The target was a bacterial MPN domain-containing protein, with this sequence: MGSQPTFNYSTADEVIDAAKHIMESMMEQRDTLLTSPDLVRQYLMMRLGRAEREIFCVIFLDNQNRLIAADDLFMGTIDGASVYPREVLKAALKYNAAAVLLAHNHPSGVVEPSQADQRITQRLQAALEFIDVRVLDHFVVSGTESTSFAERGLL

The starting binder was a nanobody, numbered sequentially along its chain: QVQLVESGGGLVRPGGSLRLSCAASGSNFGIYDMGWYRQAPGKQRELVARIKVFGATNYADSVKGRFTISRDNAKNAVYLQMNSLKPEDTAVYYCNAERNGDPDENYWGQGTQVTVSS

The two are predicted to dock like this:
């Protein structure tokens, strides 16, 4: 048959979800990061930027930095009491990850990393080091803005 | 193994510009943090600029606002745009590729000379 497929979406949420799945598929491919240098930041802004509550997301990567999975592991106020390193470790082992990217949003609109964000990141990095999993960066996202810990010298 | 080859060095007058290039071969360039270091005669090698796997950049204070690092993972290349060059920028510039947390994956080019002189 000569018909072409069409894309049919009824809501903005459906469009956003479709775009996220396309970006995830791209990040799973070999050498995709070579052709889309800011894809991860764009994906995280799309995934987390509209959230009205804090979400702590972990992107699990293989040894070639391809996407294995992206999980929203913690929700609500993100601080040292609400982020549990053992849950991140369990997921990293489940996926056999070699590296992670950390991300969370600030519904307030301020993308500056807080001291609490820095302490959580240091704790997670120390914990993941025991199982040879690298923390490559931590992004703070709000709306269409983002900040990187690595850019700030915090990683 | 990763092999790195620098190019673009040369002689330039103060206030001038140069663009250094580093071509990488031998493996997937996109998994490495890339950097430019420099070494003047009799001095220790120092970091000039670094660009992380996912695009985060860091600069030495002495070059902020004048130098820009960038990468093109599709071409296995990293660049250093050097503007407003000063005599103190004179050095051999080295490209570096390293993997976060793995001391065994740290690779260096042979360097390219940059000379800033009137």
């Amino acid at each position: 048959m000569g018909s072409q497929p069409t894309f049919n979406y009824s809501t903005a949420d459906e469009v956003i979800d479709a775009a996220k799945h396309i970006m995830e598929s791209m990040m799973e491919q070999r050498d995709t990061l070579l052709t889309s240098p800011d894809l991860v930041r764009q994906y995280l802004m799309m995934r987390l930027g509209r959230a009205e509550r804090e979400i702590f997301c972990v992107i699990f990567l293989d040894n070639q930095n391809r996407l294995i999975a992206a999980d929203d592991l913690f929700m609500g106020t993100i601080d040292g009491a609400s982020v549990y390193p053992r849950e991140v470790l369990k997921a990293a082992l489940k996926y056999n990850a070699a590296a992670v990217l950390l991300a969370h949003n600030h519904p307030s609109g301020v993308v500056e990393p807080s001291q609490a964000d820095q302490r959580i990141t240091q704790r997670l990095q120390a914990a993941l080091e025991f199982i040879d999993v690298r923390v490559l960066d931590h992004f703070v996202v709000s709306g269409t803005e983002s900040t990187s810990f690595a850019e700030r010298g915090l990683l | 193994q990763v092999q790195l080859v620098e190019s673009g060095g040369g002689l330039v007058r103060p206030g001038g510009s140069l663009r250094l290039s580093c071509a990488a071969s031998g493996s997937n360039f996109g998994i490495y943090d890339m950097g430019w270091y420099r070494q003047a005669p009799g001095k220790q090698r120092e970091l000039v600029a670094r660009i992380k796997v996912f695009g985060a950049t860091n600069y030495a204070d002495s070059v902020k606002g004048r130098f820009t690092i960038s990468r093109d993972n599709a071409k296995n290349a990293v660049y250093l745009q050097m503007n407003s060059l000063k005599p103190e920028d004179t050095a051999v510039y080295y490209c570096n590729a390293e993997r976060n947390g793995d001391p065994d994956e740290n690779y260096w080019g042979q360097g390219t000379q940059v000379t800033v002189s009137s």

All structures and outcomes here were computed rather than measured, so every statement about binding is a prediction.

## Candidate 1: positions 99 and 102

Relative to the starting design, changing arginine 99 to asparagine and aspartate 102 to asparagine was predicted to strongly disfavor complex formation. The binder's Arg99, in CDR3, had hydrogen-bonded to the side chain and backbone of target Asn63, and had packed against it and the like-charged Arg134. Binder Asp102 had no steady contact. The candidate could not be placed reliably on the target, perhaps because asparagine lacks arginine's reach, though the two replacements could not be separated.

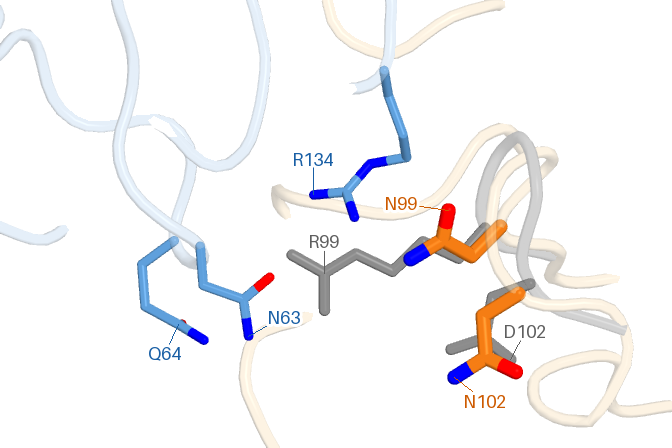
Arginine 99 to asparagine and aspartate 102 to asparagine, overlaid on the earlier pose, with old side chains gray, new ones orange and target Asn63, Gln64 and Arg134 blue. The close-ups each come from a single predicted structure, whose polar contacts are dashed; the text follows the consensus of the predictions, so the two can differ.

## Candidate 2: position 99

Carrying arginine 99 to glycine alone, the modelled complex appeared less stable than the starting one. With the side chain gone, no dependable pose emerged. Arginine's bonds to target Asn63 were probably worth more than any repulsion from target Arg134.

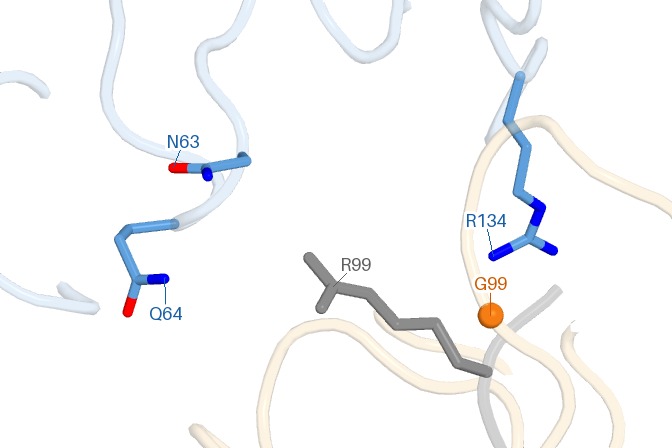
Arginine 99 to glycine, near target Asn63, Gln64 and Arg134.

## Candidate 3: position 30

Predicted affinity after glycine 30 to histidine stood above that of the starting design. In CDR1, glycine had only grazed target Leu34 and Asn65, whereas histidine hydrogen-bonded to the backbone of target Gln64. That bond plausibly outweighed one lost elsewhere, between binder Asn100 and the backbone of target Val135. This became the best design so far.

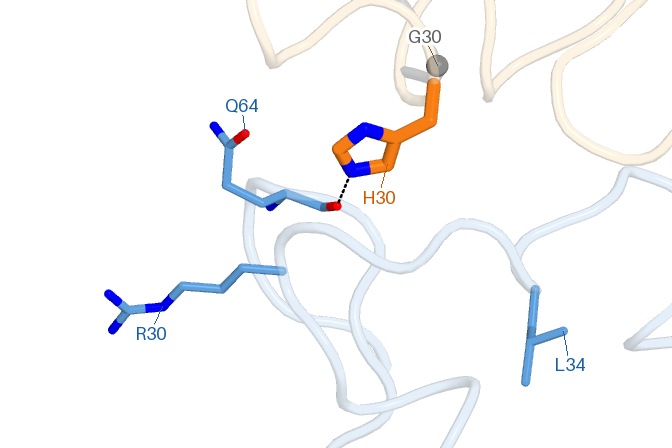
Glycine 30 to histidine, near target Arg30, Leu34 and Gln64.

## Candidate 4: positions 54 and 99

Changing phenylalanine 54 to valine and arginine 99 to tryptophan was predicted to strongly disfavor binding relative to the best design so far. The binder's Phe54, in CDR2, had rested in a largely hydrophobic patch formed by target Val40, Leu61, Asn65, Leu101 and Leu136. Valine would fill less of it, and tryptophan would be unlikely to reproduce arginine's bonds to target Asn63. Either could explain why no convincing pose was found.

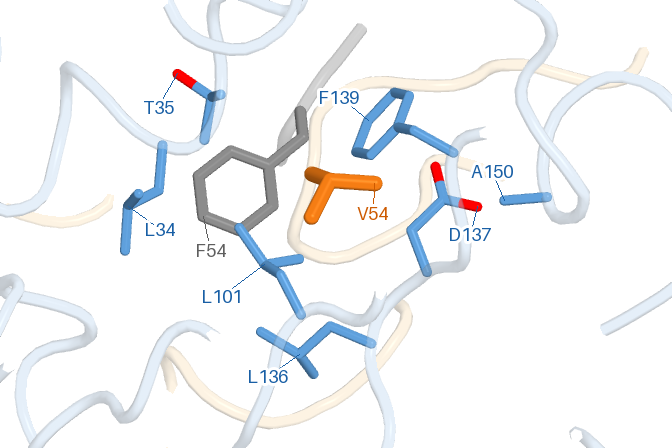
Phenylalanine 54 to valine, with target residues including Leu101, Leu136 and Phe139.

## Candidate 5: positions 30, 54 and 100

With histidine 30 to tyrosine, phenylalanine 54 to methionine and asparagine 100 to tryptophan, the modelled complex appeared far less stable than that of the best design so far. Its arrangement was too uncertain to read contacts from. The replacements put at risk both histidine's bond to target Gln64 and the ring's packing at 54, while adding bulk where asparagine had only brushed target Arg134, Val135 and Leu136. No single cause could be identified.

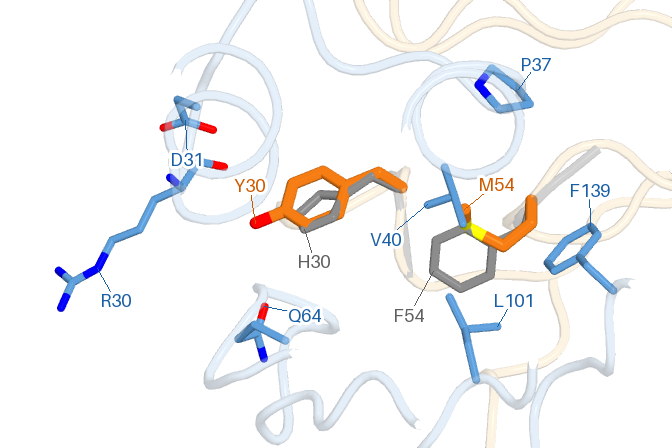
Phenylalanine 54 to methionine and histidine 30 to tyrosine, overlaid on the earlier pose, near target Val40, Gln64 and Leu101.

## Candidate 6: positions 55, 100 and 101

Expected affinity after glycine 55 to leucine, asparagine 100 to aspartate and glycine 101 to arginine stood about level with that of the best design so far. Leucine packed on target Pro37, which glycine had scarcely reached, and aspartate settled against the oppositely charged target Arg134. The new arginine only skimmed target Gln125.

Elsewhere, binder Phe54 gained packing on target Leu33, and binder Asn58 and Asn73 bonded to the backbones of target Glu151 and Leu33, respectively. However, binder His30 lost its bond to target Gln64, and binder Ile31 its packing on target Asn65. Gains and losses may have cancelled, and the replacements were not kept.

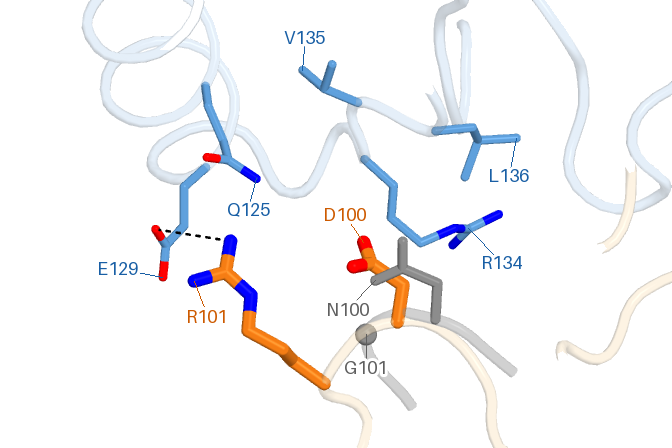
Asparagine 100 to aspartate and glycine 101 to arginine, near target Gln125, Arg134, Val135 and Leu136.

## Candidate 7: positions 28, 54 and 99

Against the best design so far, asparagine 28 to methionine, phenylalanine 54 to isoleucine and arginine 99 to serine together seemed, in the model, to disfavor complex formation heavily. No trustworthy pose resulted. Binder Asn28 had by then only slight contact with target Gln64, so the likelier causes were losing the flat ring at 54 and the long hydrogen-bond donor at 99.

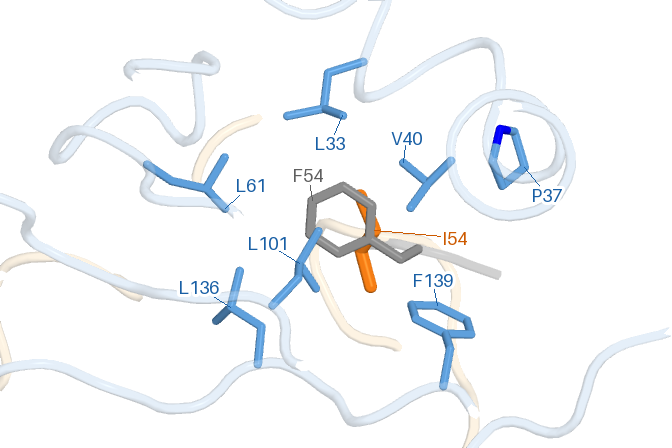
Phenylalanine 54 to isoleucine, with target residues including Val40, Leu61, Leu101 and Leu136.

## Candidate 8: positions 27 and 28

Carrying serine 27 to aspartate and asparagine 28 to proline, the predicted complex appeared about as stable as that of the best design so far. Neither residue at 27 engaged the target steadily. Proline, like asparagine, grazed target Gln64, and it also brushed target Arg30, while binder Ile31 lost its packing on target Asn65. This edge of CDR1 seemed tolerant, but neither replacement was retained.

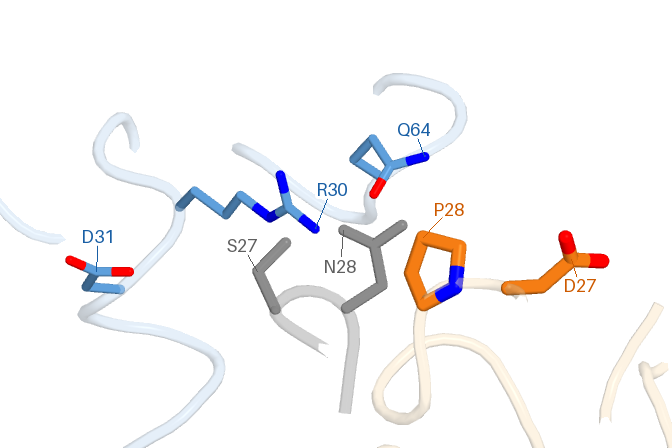
Asparagine 28 to proline and serine 27 to aspartate, near target Arg30, Asp31 and Gln64.

## Candidate 9: positions 58 and 101

Computed affinity after asparagine 58 to glycine and glycine 101 to aspartate fell below that of the best design so far. Light contacts disappeared at both sites: position 58 with target Ala150 and Glu151, and position 101 with target Arg134. Such small losses did not clearly explain the decline, and adding or removing glycine may also have altered the binder's flexibility.

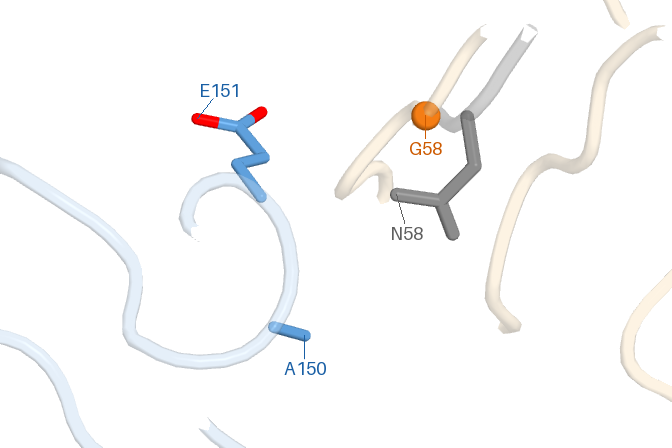
Asparagine 58 to glycine, near target Ala150 and Glu151.

## Candidate 10: positions 54 and 100

Relative to the best design so far, phenylalanine 54 to glutamine with asparagine 100 to leucine was predicted to strongly disfavor association. The binder found no well-defined position on the target. A polar amide would be a poor partner for the valine and leucines that had surrounded the ring, although leucine at the lightly engaged position 100 may have contributed.

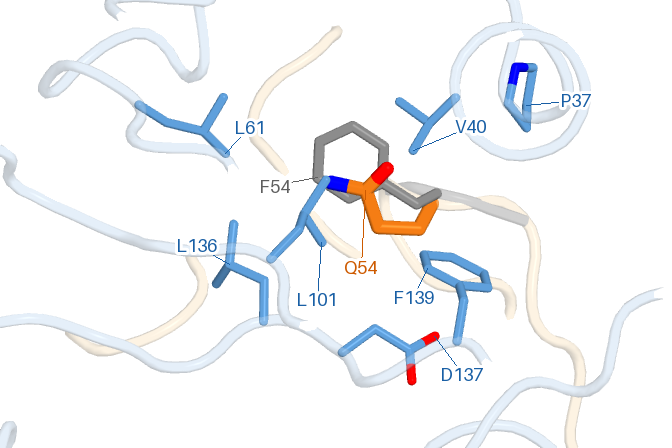
Phenylalanine 54 to glutamine, overlaid on the earlier pose, near target Val40, Leu61, Leu101 and Leu136.

## Candidate 11: positions 52, 57 and 100

With lysine 52 to arginine, threonine 57 to leucine and asparagine 100 to aspartate, the modelled complex appeared more stable than that of the best design so far. Lysine had only skimmed target Ala150 and Leu155. Arginine, with its broad guanidinium group, packed on Ala150 and hydrogen-bonded to the backbone of Leu155. Leucine 57 bonded through its own backbone to target Glu151, which threonine had merely brushed, while position 100 kept the same light contacts.

The firmer CDR2 contacts were a plausible cause, but no replacement was tested alone. All three were carried forward.

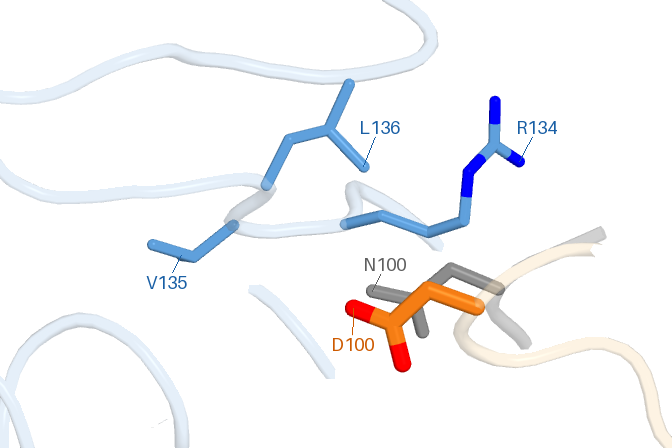
Asparagine 100 to aspartate, near target Arg134, Val135 and Leu136.

## Candidate 12: position 53

Predicted affinity after valine 53 to serine stood far below that of the best design so far, and no reliable pose remained. Valine had made only glancing contact with target Asn65 and Leu136, too little to explain so large an effect. Its branched, nonpolar side chain may have helped shape the loop that presented the binder's Phe54.

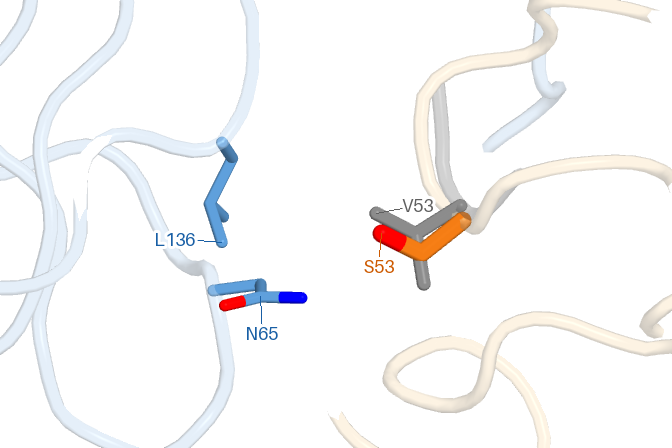
Valine 53 to serine, overlaid on the earlier pose, near target Asn65 and Leu136.

## Candidate 13: position 98

Compared with the best design so far, glutamate 98 to glutamine seemed to leave predicted complex formation essentially unaffected. Neither side chain at this CDR3 position met the target steadily, which probably explained why removing the charge mattered so little. Glutamate was retained.

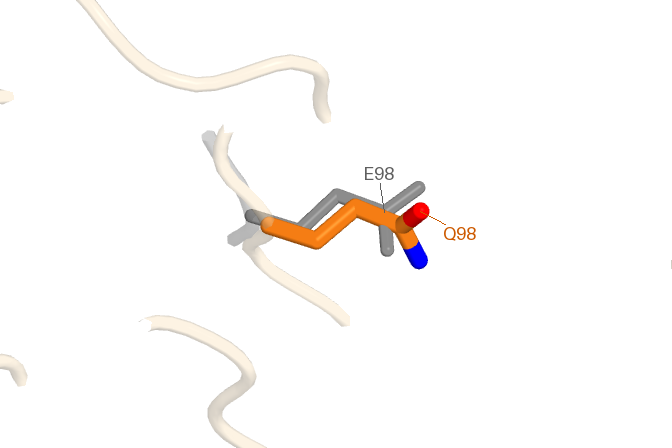
Glutamate 98 to glutamine, with no target residue close enough to be drawn.

## Candidate 14: positions 28 and 57

Carrying asparagine 28 to valine and leucine 57 to tyrosine, the computed complex appeared less stable than that of the best design so far. Valine grazed target Gln64 much as asparagine had, while position 57 went from a backbone hydrogen bond with target Glu151 to a faint contact. Tyrosine also has a backbone, so its bulk may have shifted the local geometry, but neither replacement was isolated.

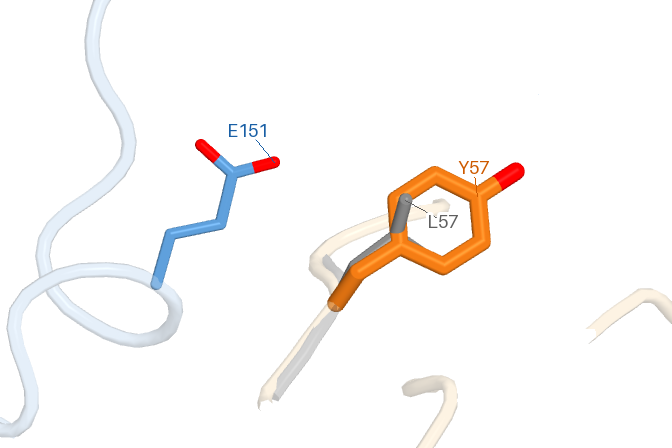
Leucine 57 to tyrosine, near target Glu151.

## Candidate 15: position 28

Expected affinity after asparagine 28 to threonine stood about level with that of the best design so far. Threonine kept the light contact with target Gln64 and brushed target Arg30, but its hydroxyl formed no hydrogen bond to either. The replacement was not kept.

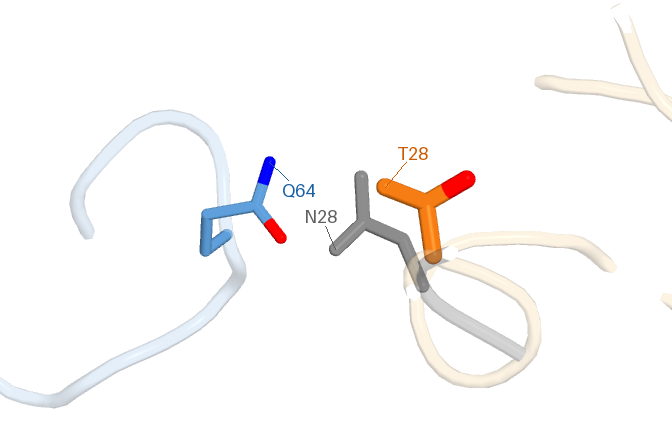
Asparagine 28 to threonine, near target Gln64.

## Candidate 16: positions 28 and 57

Relative to the best design so far, asparagine 28 to serine with leucine 57 to lysine was predicted to favor complex formation. Serine turned a glancing contact with target Gln64 into a hydrogen bond, perhaps fitting more easily than the branched threonine. Lysine lost the backbone bond to target Glu151 and touched it only lightly, so that bond was apparently dispensable. Attraction between their opposite charges may have helped, though no salt bridge was seen. Both replacements were carried forward, their separate effects unknown.

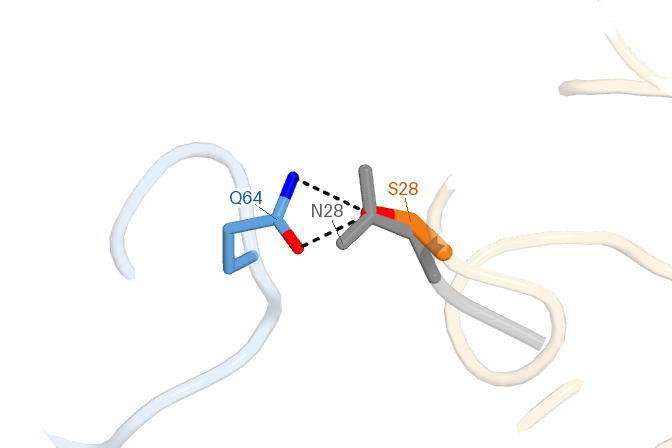
Asparagine 28 to serine, near target Gln64.

## Candidate 17: positions 31 and 54

With isoleucine 31 to leucine and phenylalanine 54 to tyrosine, the modelled complex appeared far less stable than that of the best design so far. Isoleucine had packed on target Gln64, and phenylalanine in the hydrophobic patch. Although both replacements were conservative, the pose became uncertain. Tyrosine's hydroxyl may have lacked room or a bonding partner, or leucine's different branching may have disturbed CDR1.

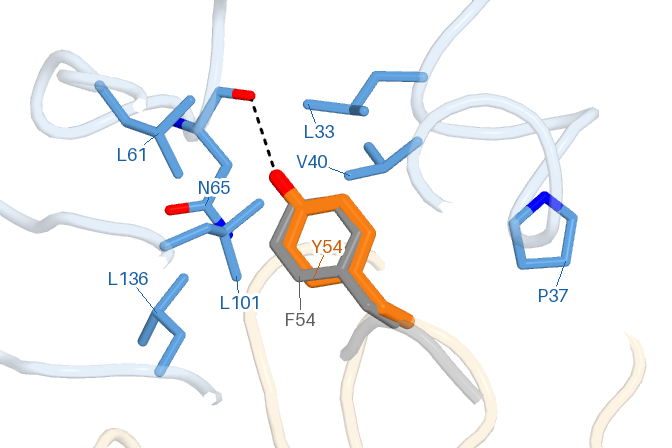
Phenylalanine 54 to tyrosine, with target residues including Val40, Leu61, Asn65, Leu101 and Leu136.

## The resulting design

The best design overall was candidate 16: QVQLVESGGGLVRPGGSLRLSCAASGSSFHIYDMGWYRQAPGKQRELVARIRVFGAKNYADSVKGRFTISRDNAKNAVYLQMNSLKPEDTAVYYCNAERDGDPDENYWGQGTQVTVSS

It differed from the start at Ser28, His30, Arg52, Lys57 and Asp100. It was predicted to bind far better, with moderate confidence in the modelled interface.

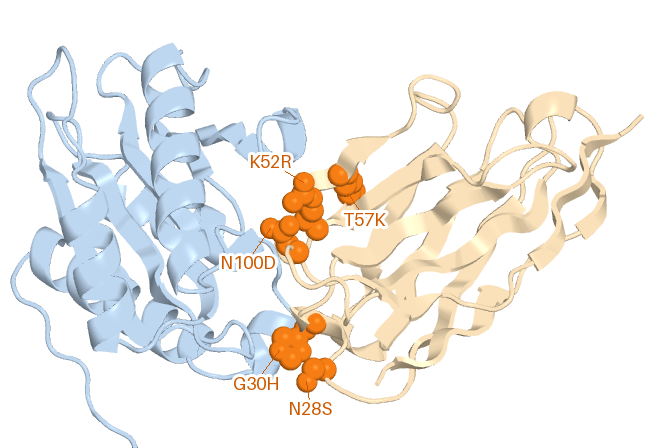
The whole final complex, with the target pale blue, the binder pale orange and side chains that differ from the start as orange spheres.

## What this target wants from a binder

The predictions favored phenylalanine at binder position 54, against target Val40, Leu61, Asn65, Leu101 and Leu136. Every candidate that replaced it fared far worse, although each carried other replacements too. They also favored the long hydrogen-bond donor Arg99 for target Asn63, despite the like charge nearby.

Around these anchors, the favored contacts often involved the target's backbone. Binder His30 bonded to the backbone of target Gln64, a residue also engaged by the hydroxyl of binder Ser28 and the nonpolar side chain of Ile31. In CDR2, Arg52 and Asn58 bonded to the backbones of target Leu155 and Ala150, respectively, while the small Ala56 packed on target Ala150 and Glu151.

The predictions argued against replacing binder Phe54 or Arg99, and against serine in place of Val53, however little that valine touched the target. Glycine at 58 and tyrosine at 57 appeared only in weaker combinations, and charge changes at the non-contacting positions 27 and 98 brought no predicted gain.